The target is a RelE/ParE family toxin of a type II toxin-antitoxin system from unclassified Elusimicrobiota; the sequence used may be one domain of the protein. The binder is a 113-residue nanobody.

Target sequence: MWAIEYVHEAVKQLKSLPASDRRKVITKLEKTAETENPTLFPHVNFLAGKLKGFYRLRVSNIRVIFQMEHGSRTITVFTVLHRKNAYRKK

Starting nanobody sequence: QVQLVESGGGLVQPGRSLRLSCAASGYTFEFYGMAWYRQAPGKQRELVASISVDGSTTYADSVKGRFTISRDNGKNTVYLQMNSLKPEDTAVYYCNVKYSNYWGQGTQVTVSS

The two are predicted to dock like this:
Amino acid sequence: MWAIEYVHEAVKQLKSLPASDRRKVITKLEKTAETENPTLFPHVNFLAGKLKGFYRLRVSNIRVIFQMEHGSRTITVFTVLHRKNAYRKK
Amino acid sequence: QVQLVESGGGLVQPGRSLRLSCAASGYTFEFYGMAWYRQAPGKQRELVASISVDGSTTYADSVKGRFTISRDNGKNTVYLQMNSLKPEDTAVYYCNVKYSNYWGQGTQVTVSS
């Protein structure tokens, strides 16, 4: 079982989602944290390049960027963005 | 800082009821599920009940039908209603933020004739 933490920007992004979308994202993160190896959880992909060491979880049209610290067994959520808004200025 | 403050414990006779409360602060309460654990003397801490962000609940077999977990996001509080208490329910009860290392200091529940 993994701990879940949210950085401040991720908290803001989650609060900006409709409540139903927010619940879907948090519920999927809980299920991801329940697995022994979150990297094998469905819709989780490892990222390359500048985001090497980060993972992406897809929840409907929402993308969740997180990192895993194995020593503390912690998932840290950095970004929660709707796919449509990923390429638009807020 | 995260704070979890349990209350509502005490000494009661078998068959009576208690309601535990856990007031939470210092984090976004609605982003996390909550749980109650208990630890009796000489035993490992065990899960009693949990409530997820979507409202779904789980219970240890030993408490099903007697205990009810609930939450009030407006008050940042989680509750454990404990009915038909038995001597084996005697323990320190801890509130926990699910998927975290945040724990309350505990409240003692003693069920004795």

Residues are numbered sequentially along each chain, without an antibody numbering scheme. The site spans the target's N-terminal segment and strand (M1 to Y6), helical residues between V11 and E34, and loop residue S72. All structures, and all gains, losses and neutral effects, are computed rather than measured. Every mutation is in the nanobody, and each candidate is built from and compared with the best design so far, called the reference.

The first candidate combines T28→Y in CDR1 with D54→S in CDR2. T28 grazes target V11 and K15, and D54 grazes target T27. In silico, the pair should sharply lower affinity. No reliable binding pose emerges, so the contacts cannot show which mutation is responsible.

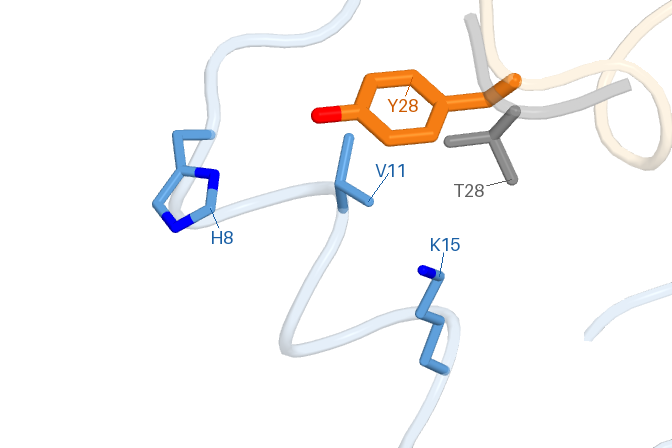
T28→Y near target H8, V11 and K15, with the old side chain in gray, the new one in orange and target residues in blue. Each close-up shows one of several predicted models, with close polar atoms joined by dashes; some don't hold up in repeat predictions, and the text doesn't count them.

G33→N adds a side chain in CDR1 where glycine lightly touches target E30. This mutant's predicted binding is greatly diminished. The complex cannot be modelled with confidence; asparagine may be too large for the space.

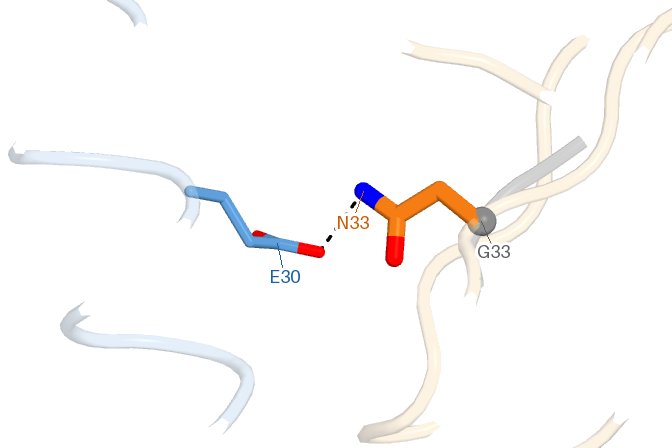
G33→N near target E30.

T28→I is paired with F31→I. T28 lies at the edge of the interface, whereas the F31 ring in CDR1 rests against target Y6, V11, L14, K15, R22 and I26. What the pair does to predicted binding is weaken it severely. The pose becomes uncertain. A short, branched side chain probably cannot fill the ring's place, although position 28 may also contribute.

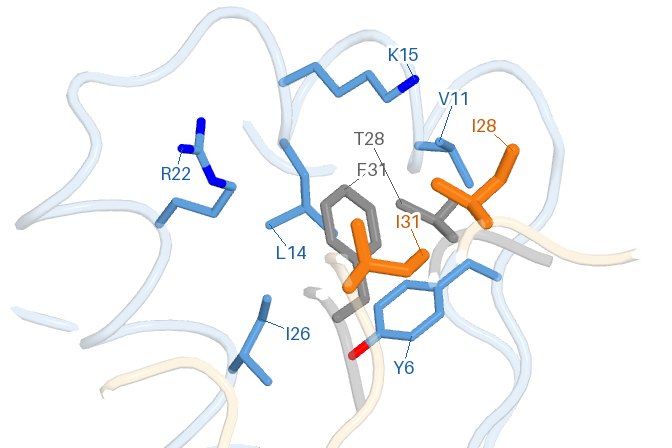
F31→I and T28→I with target Y6, V11, L14, K15, R22 and I26.

F31→K replaces the same ring, while V53→L enlarges a CDR2 residue that packs against target I26. The computed affinity falls steeply, and no dependable pose is found. Lysine would put a positive charge in a largely hydrophobic patch bordered by target K15 and R22, a plausible but unisolated cause.

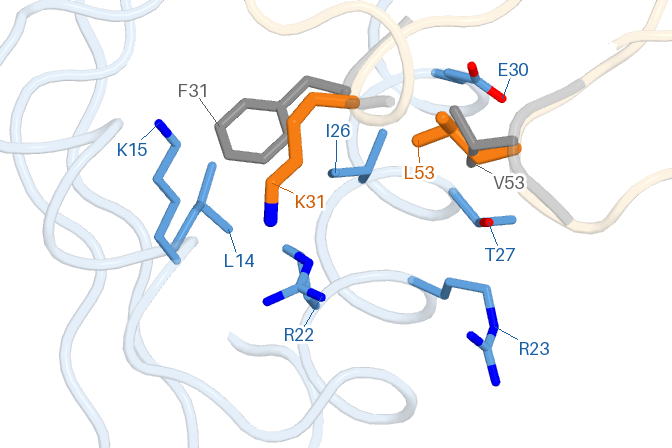
F31→K and V53→L, laid onto the earlier design's pose, with target L14, K15, R22, I26 and T27.

G33→N and V53→L together add bulk at the contacts with target E30 and I26, respectively. Predicted binding is again much diminished, with no convincing pose. Since G33→N does this alone, the result says little about leucine.

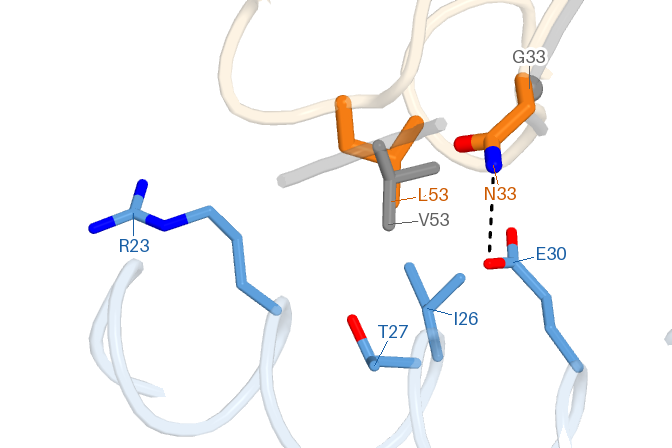
V53→L and G33→N with target R23, I26, T27 and E30.

E30→D shortens the nanobody's CDR1 glutamate, which forms a salt bridge with target R22, and F31→Y adds a hydroxyl to the neighboring, closely packed ring. The effect on predicted binding is a severe weakening. The model settles on no clear pose. Aspartate may fall short of the arginine, or the hydroxyl may fit poorly among nonpolar groups.

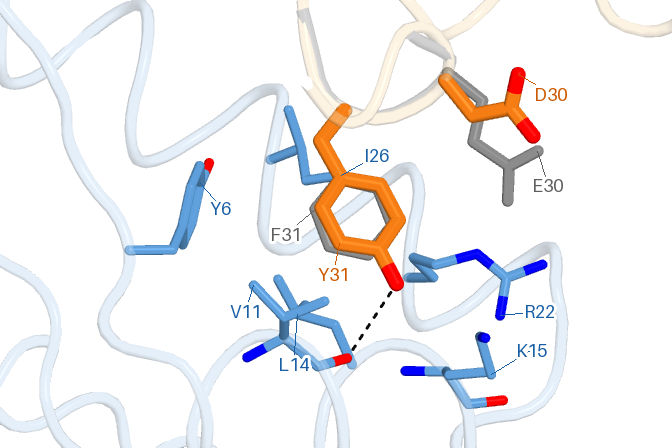
F31→Y and E30→D with target Y6, V11, L14, K15, R22 and I26.

V53→P substitutes proline for the valine lying against target I26. In silico, this should raise affinity, and the candidate becomes the reference. Proline only brushes target I26 and E30, but nanobody D54 now packs against target R23. The benefit may therefore come from how proline shapes CDR2.

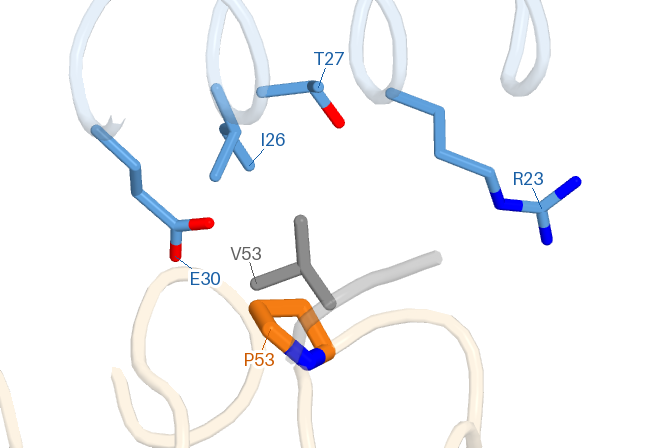
V53→P with target R23, I26, T27 and E30.

F31→M and Y32→R replace both adjacent CDR1 rings. F31 covers the patch around target L14, while Y32 packs against target Y6 and hydrogen-bonds to the backbone of target I4. The mutant's predicted binding is greatly reduced. No trustworthy pose remains, perhaps because flexible chains substitute poorly for two flat, rigid surfaces.

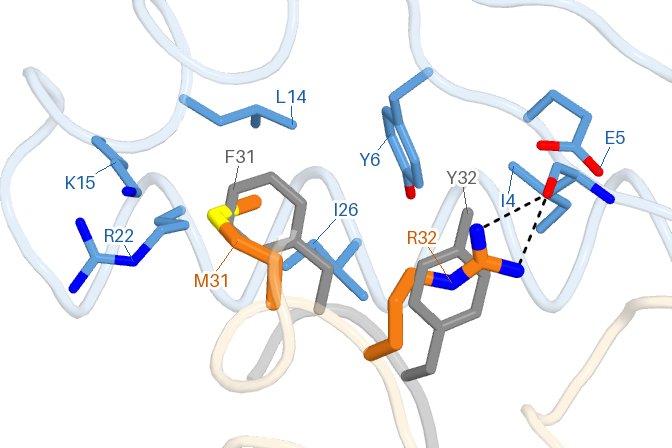
F31→M and Y32→R with target I4, Y6, L14, K15, R22 and I26.

G33→S is combined with Y99→F in CDR3. G33 skims target E30. Y99 packs against target M1, I4, E30, A33 and E34, pairs its backbone with that of I4, and hydrogen-bonds to E34. What these mutations do to predicted binding is strengthen it, and both enter the reference. S33 hydrogen-bonds to target E30 through both its backbone and its side chain. F99 gives up the bond to target E34 but keeps the packing and backbone pairing. Serine seems small enough to fit where asparagine may not, but the gain cannot be assigned to either mutation.

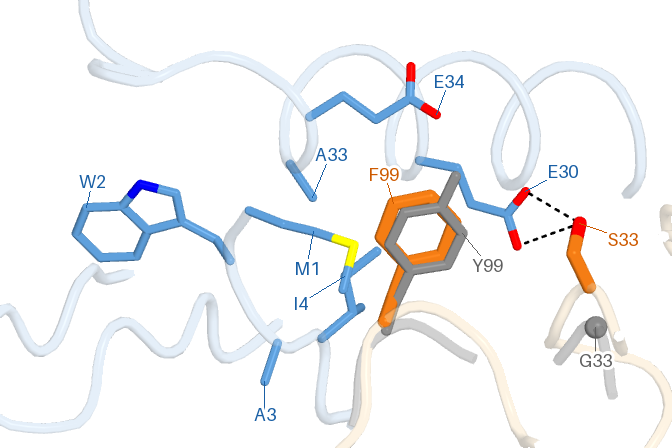
Y99→F and G33→S with target M1, I4, E30, A33 and E34.

P53→V restores valine where proline now rests against target I26, and N101→H alters a CDR3 residue with no stable target contact. In silico, the pair should increase affinity, and it is carried forward. V53 packs against target R23 as well as I26, D54 loses its packing on that arginine, and H101 lightly touches target A3 and S72. Because proline earlier outperformed valine, the gain may reflect histidine or the changed surroundings; neither is tested alone.

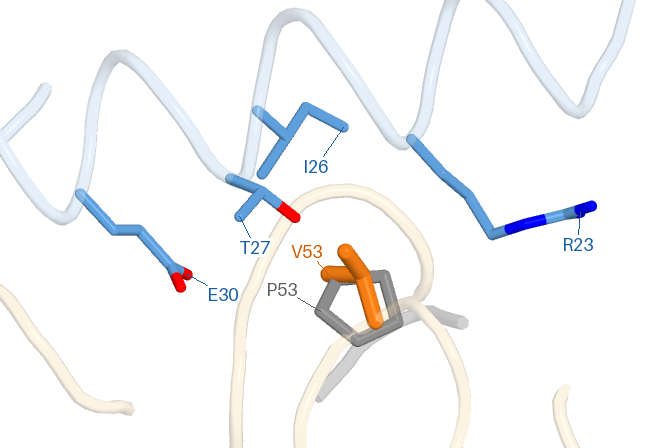
P53→V with target R23, I26, T27 and E30.

Y32→L removes the ring that lies on target Y6 and the hydroxyl that can reach the backbone of target I4. Predicted binding is strongly diminished. Leucine makes no lasting contact, F31 loses target Y6, and S33 loses its backbone bond to target E30. The tyrosine thus appears to hold its CDR1 neighbors in place as well as making its own contacts.

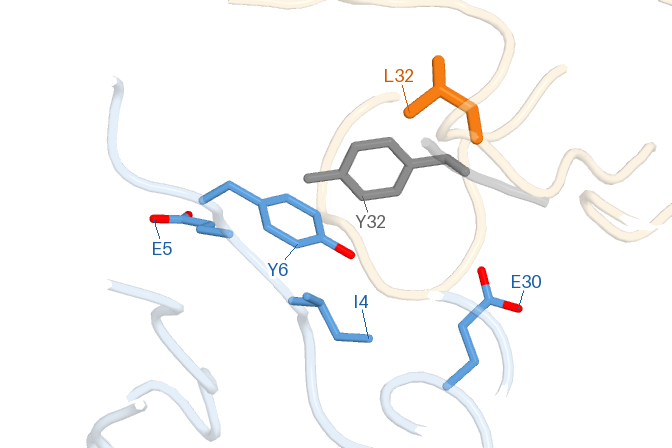
Y32→L with target I4, E5, Y6 and E30.

D54→N neutralizes a residue now only in slight contact with target R23. This leaves predicted binding about as it is, and the reference stands. Asparagine packs against target R23 and hydrogen-bonds to target T27. These contacts may simply offset the lost charge attraction to the arginine.

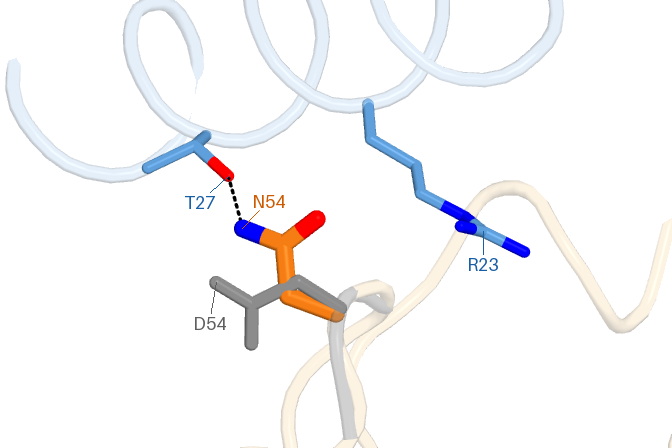
D54→N with target R23 and T27.

S33→G removes the serine bonded to target E30, while F99→H replaces the ring lying among target M1, I4, E30, A33 and E34. In silico, the pair should not appreciably alter affinity, and it is not adopted. Both bonds to target E30 disappear, but H99 keeps the backbone pairing and most of the packing, and adds a hydrogen bond to the backbone of target W2. Elsewhere, nanobody E30 gains a salt bridge with target R22, Y32 packs against target I4, V53 trades packing on target R23 for a backbone hydrogen bond, and F31 loses target K15. Gains and losses apparently balance.

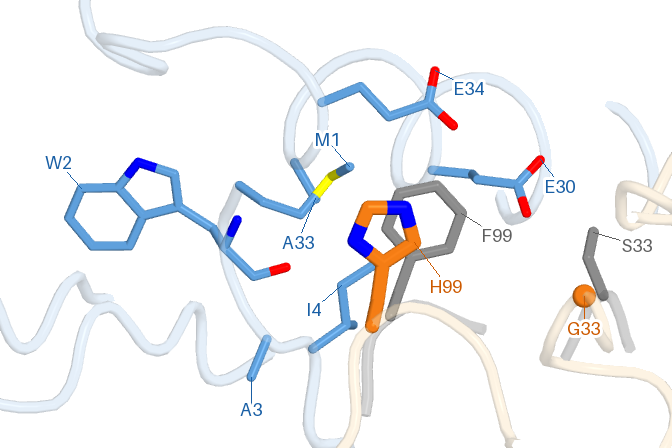
F99→H and S33→G with target M1, W2, I4, E30, A33 and E34.

T28→L enlarges the threonine beside target V11 and K15, and F99→Y returns the hydroxyl to the ring next to target I4 and E34. This mutant's computed binding is much diminished. L28 packs against target V11, and Y99 regains the bond to target E34 while losing target A33. F31 no longer packs against target Y6, which suggests that bulk at position 28 may displace CDR1.

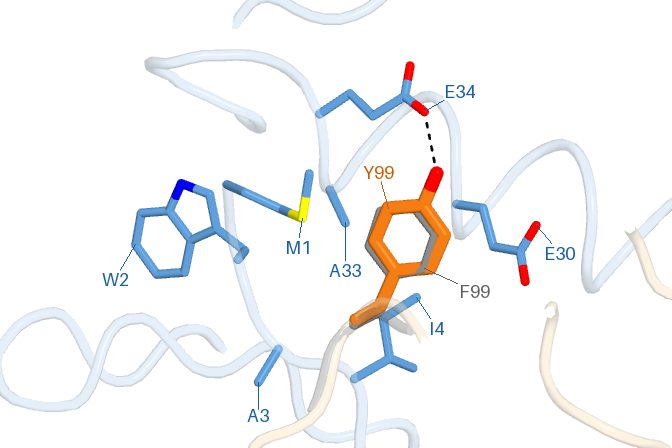
F99→Y with target M1, I4, E30, A33 and E34.

D54→L puts a hydrophobic side chain in place of the aspartate that grazes target R23. Its effect is to weaken predicted binding. Leucine does pack against the arginine, but offers neither aspartate's charge nor asparagine's hydrogen bond, so this spot probably prefers a polar residue.

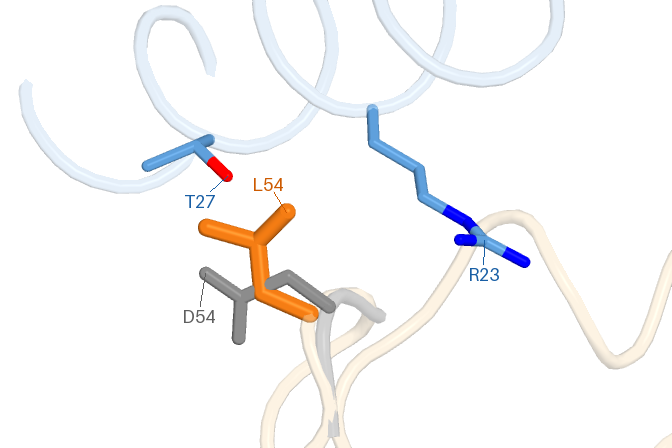
D54→L with target R23 and T27.

S33→G, at the serine bonded to target E30, is paired with D54→E, which lengthens the acid near target R23. In silico, affinity should stay about the same, and the reference is kept. G33 merely skims target E30, and E54 brushes target R23 and T27. H101 gains packing on target A3, while V53 loses it on target R23. The serine's hydrogen bonds again appear dispensable, at least alongside a second mutation.

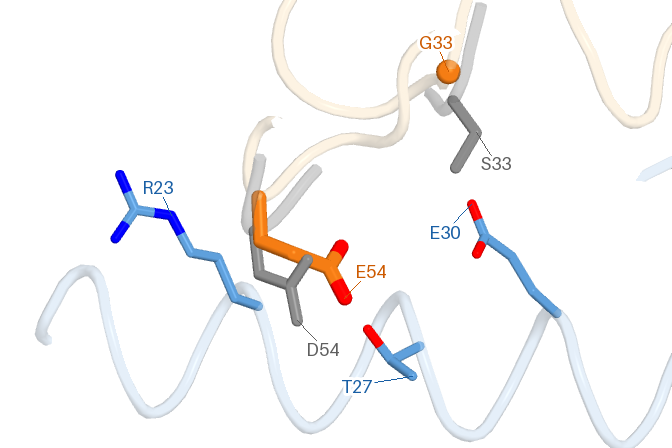
S33→G and D54→E with target R23, T27 and E30.

F99→Y alone modifies the ring packed against target M1, I4, E30, A33 and E34. Predicted binding is essentially preserved, and the reference is unchanged. Tyrosine keeps these contacts and adds the hydrogen bond to target E34, which may only repay the cost of shedding water. This points to T28→L as the main liability in the earlier pairing.

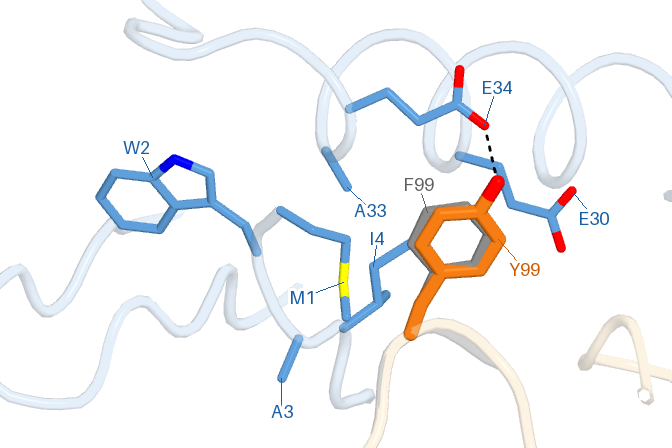
F99→Y with target M1, I4, E30, A33 and E34.

F31→M and F99→A replace the ring on the patch around target L14 and the ring beside the target's N-terminal strand. What they do to predicted binding is weaken it greatly. M31 retains target V11, L14 and I26 but loses Y6, K15 and R22. A99 keeps only its backbone pairing and packing with target I4, while H101 gains packing on target A3. The reduced packing at both positions likely explains the decline, in unknown proportions.

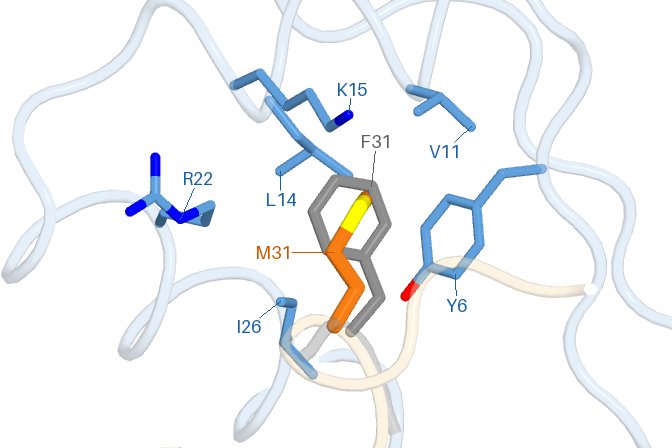
F31→M with target Y6, V11, L14, K15, R22 and I26.

The best design overall is the candidate produced by P53→V and N101→H. It differs from the start by G33→S, Y99→F and N101→H, is predicted to bind far better, and has a confidently modelled interface.

Final nanobody sequence: QVQLVESGGGLVQPGRSLRLSCAASGYTFEFYSMAWYRQAPGKQRELVASISVDGSTTYADSVKGRFTISRDNGKNTVYLQMNSLKPEDTAVYYCNVKFSHYWGQGTQVTVSS

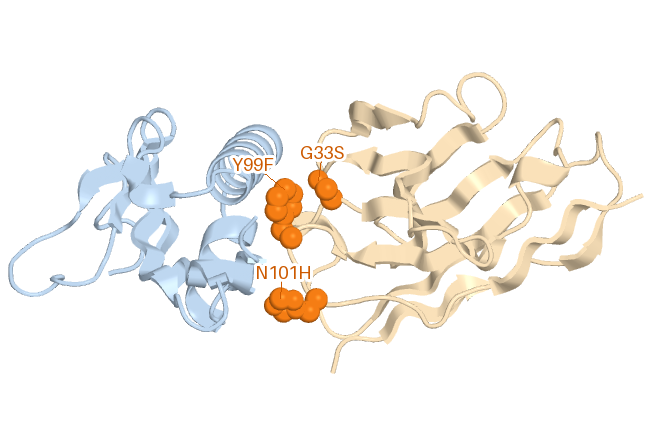
The final complex, with the target in pale blue, the nanobody in pale orange and side chains that differ from the start as orange spheres.

For this target, the predictions favor an interface carried by aromatic residues at nanobody positions 31, 32 and 99. Phenylalanine at 31 covers target Y6, V11, L14, K15, R22 and I26; every candidate replacing it fares much worse, although each carries a second mutation. Tyrosine at 32 packs against target Y6 and bonds to the backbone of target I4, and hydrophobicity alone does not replace it. Position 99 pairs with that same backbone and suits a ring: phenylalanine and tyrosine are about equivalent, and histidine is tolerated alongside G33.

Around this core, the predictions favor serine or glycine at 33, facing target E30, and a compact valine or proline at 53, near target I26. Position 54, by target R23, accepts a polar or acidic residue, and histidine at 101 may add a little at the rim. They argue against asparagine at 33, leucine at 32 or 54, removal of the aromatic rings and, less directly, larger hydrophobic residues at 28.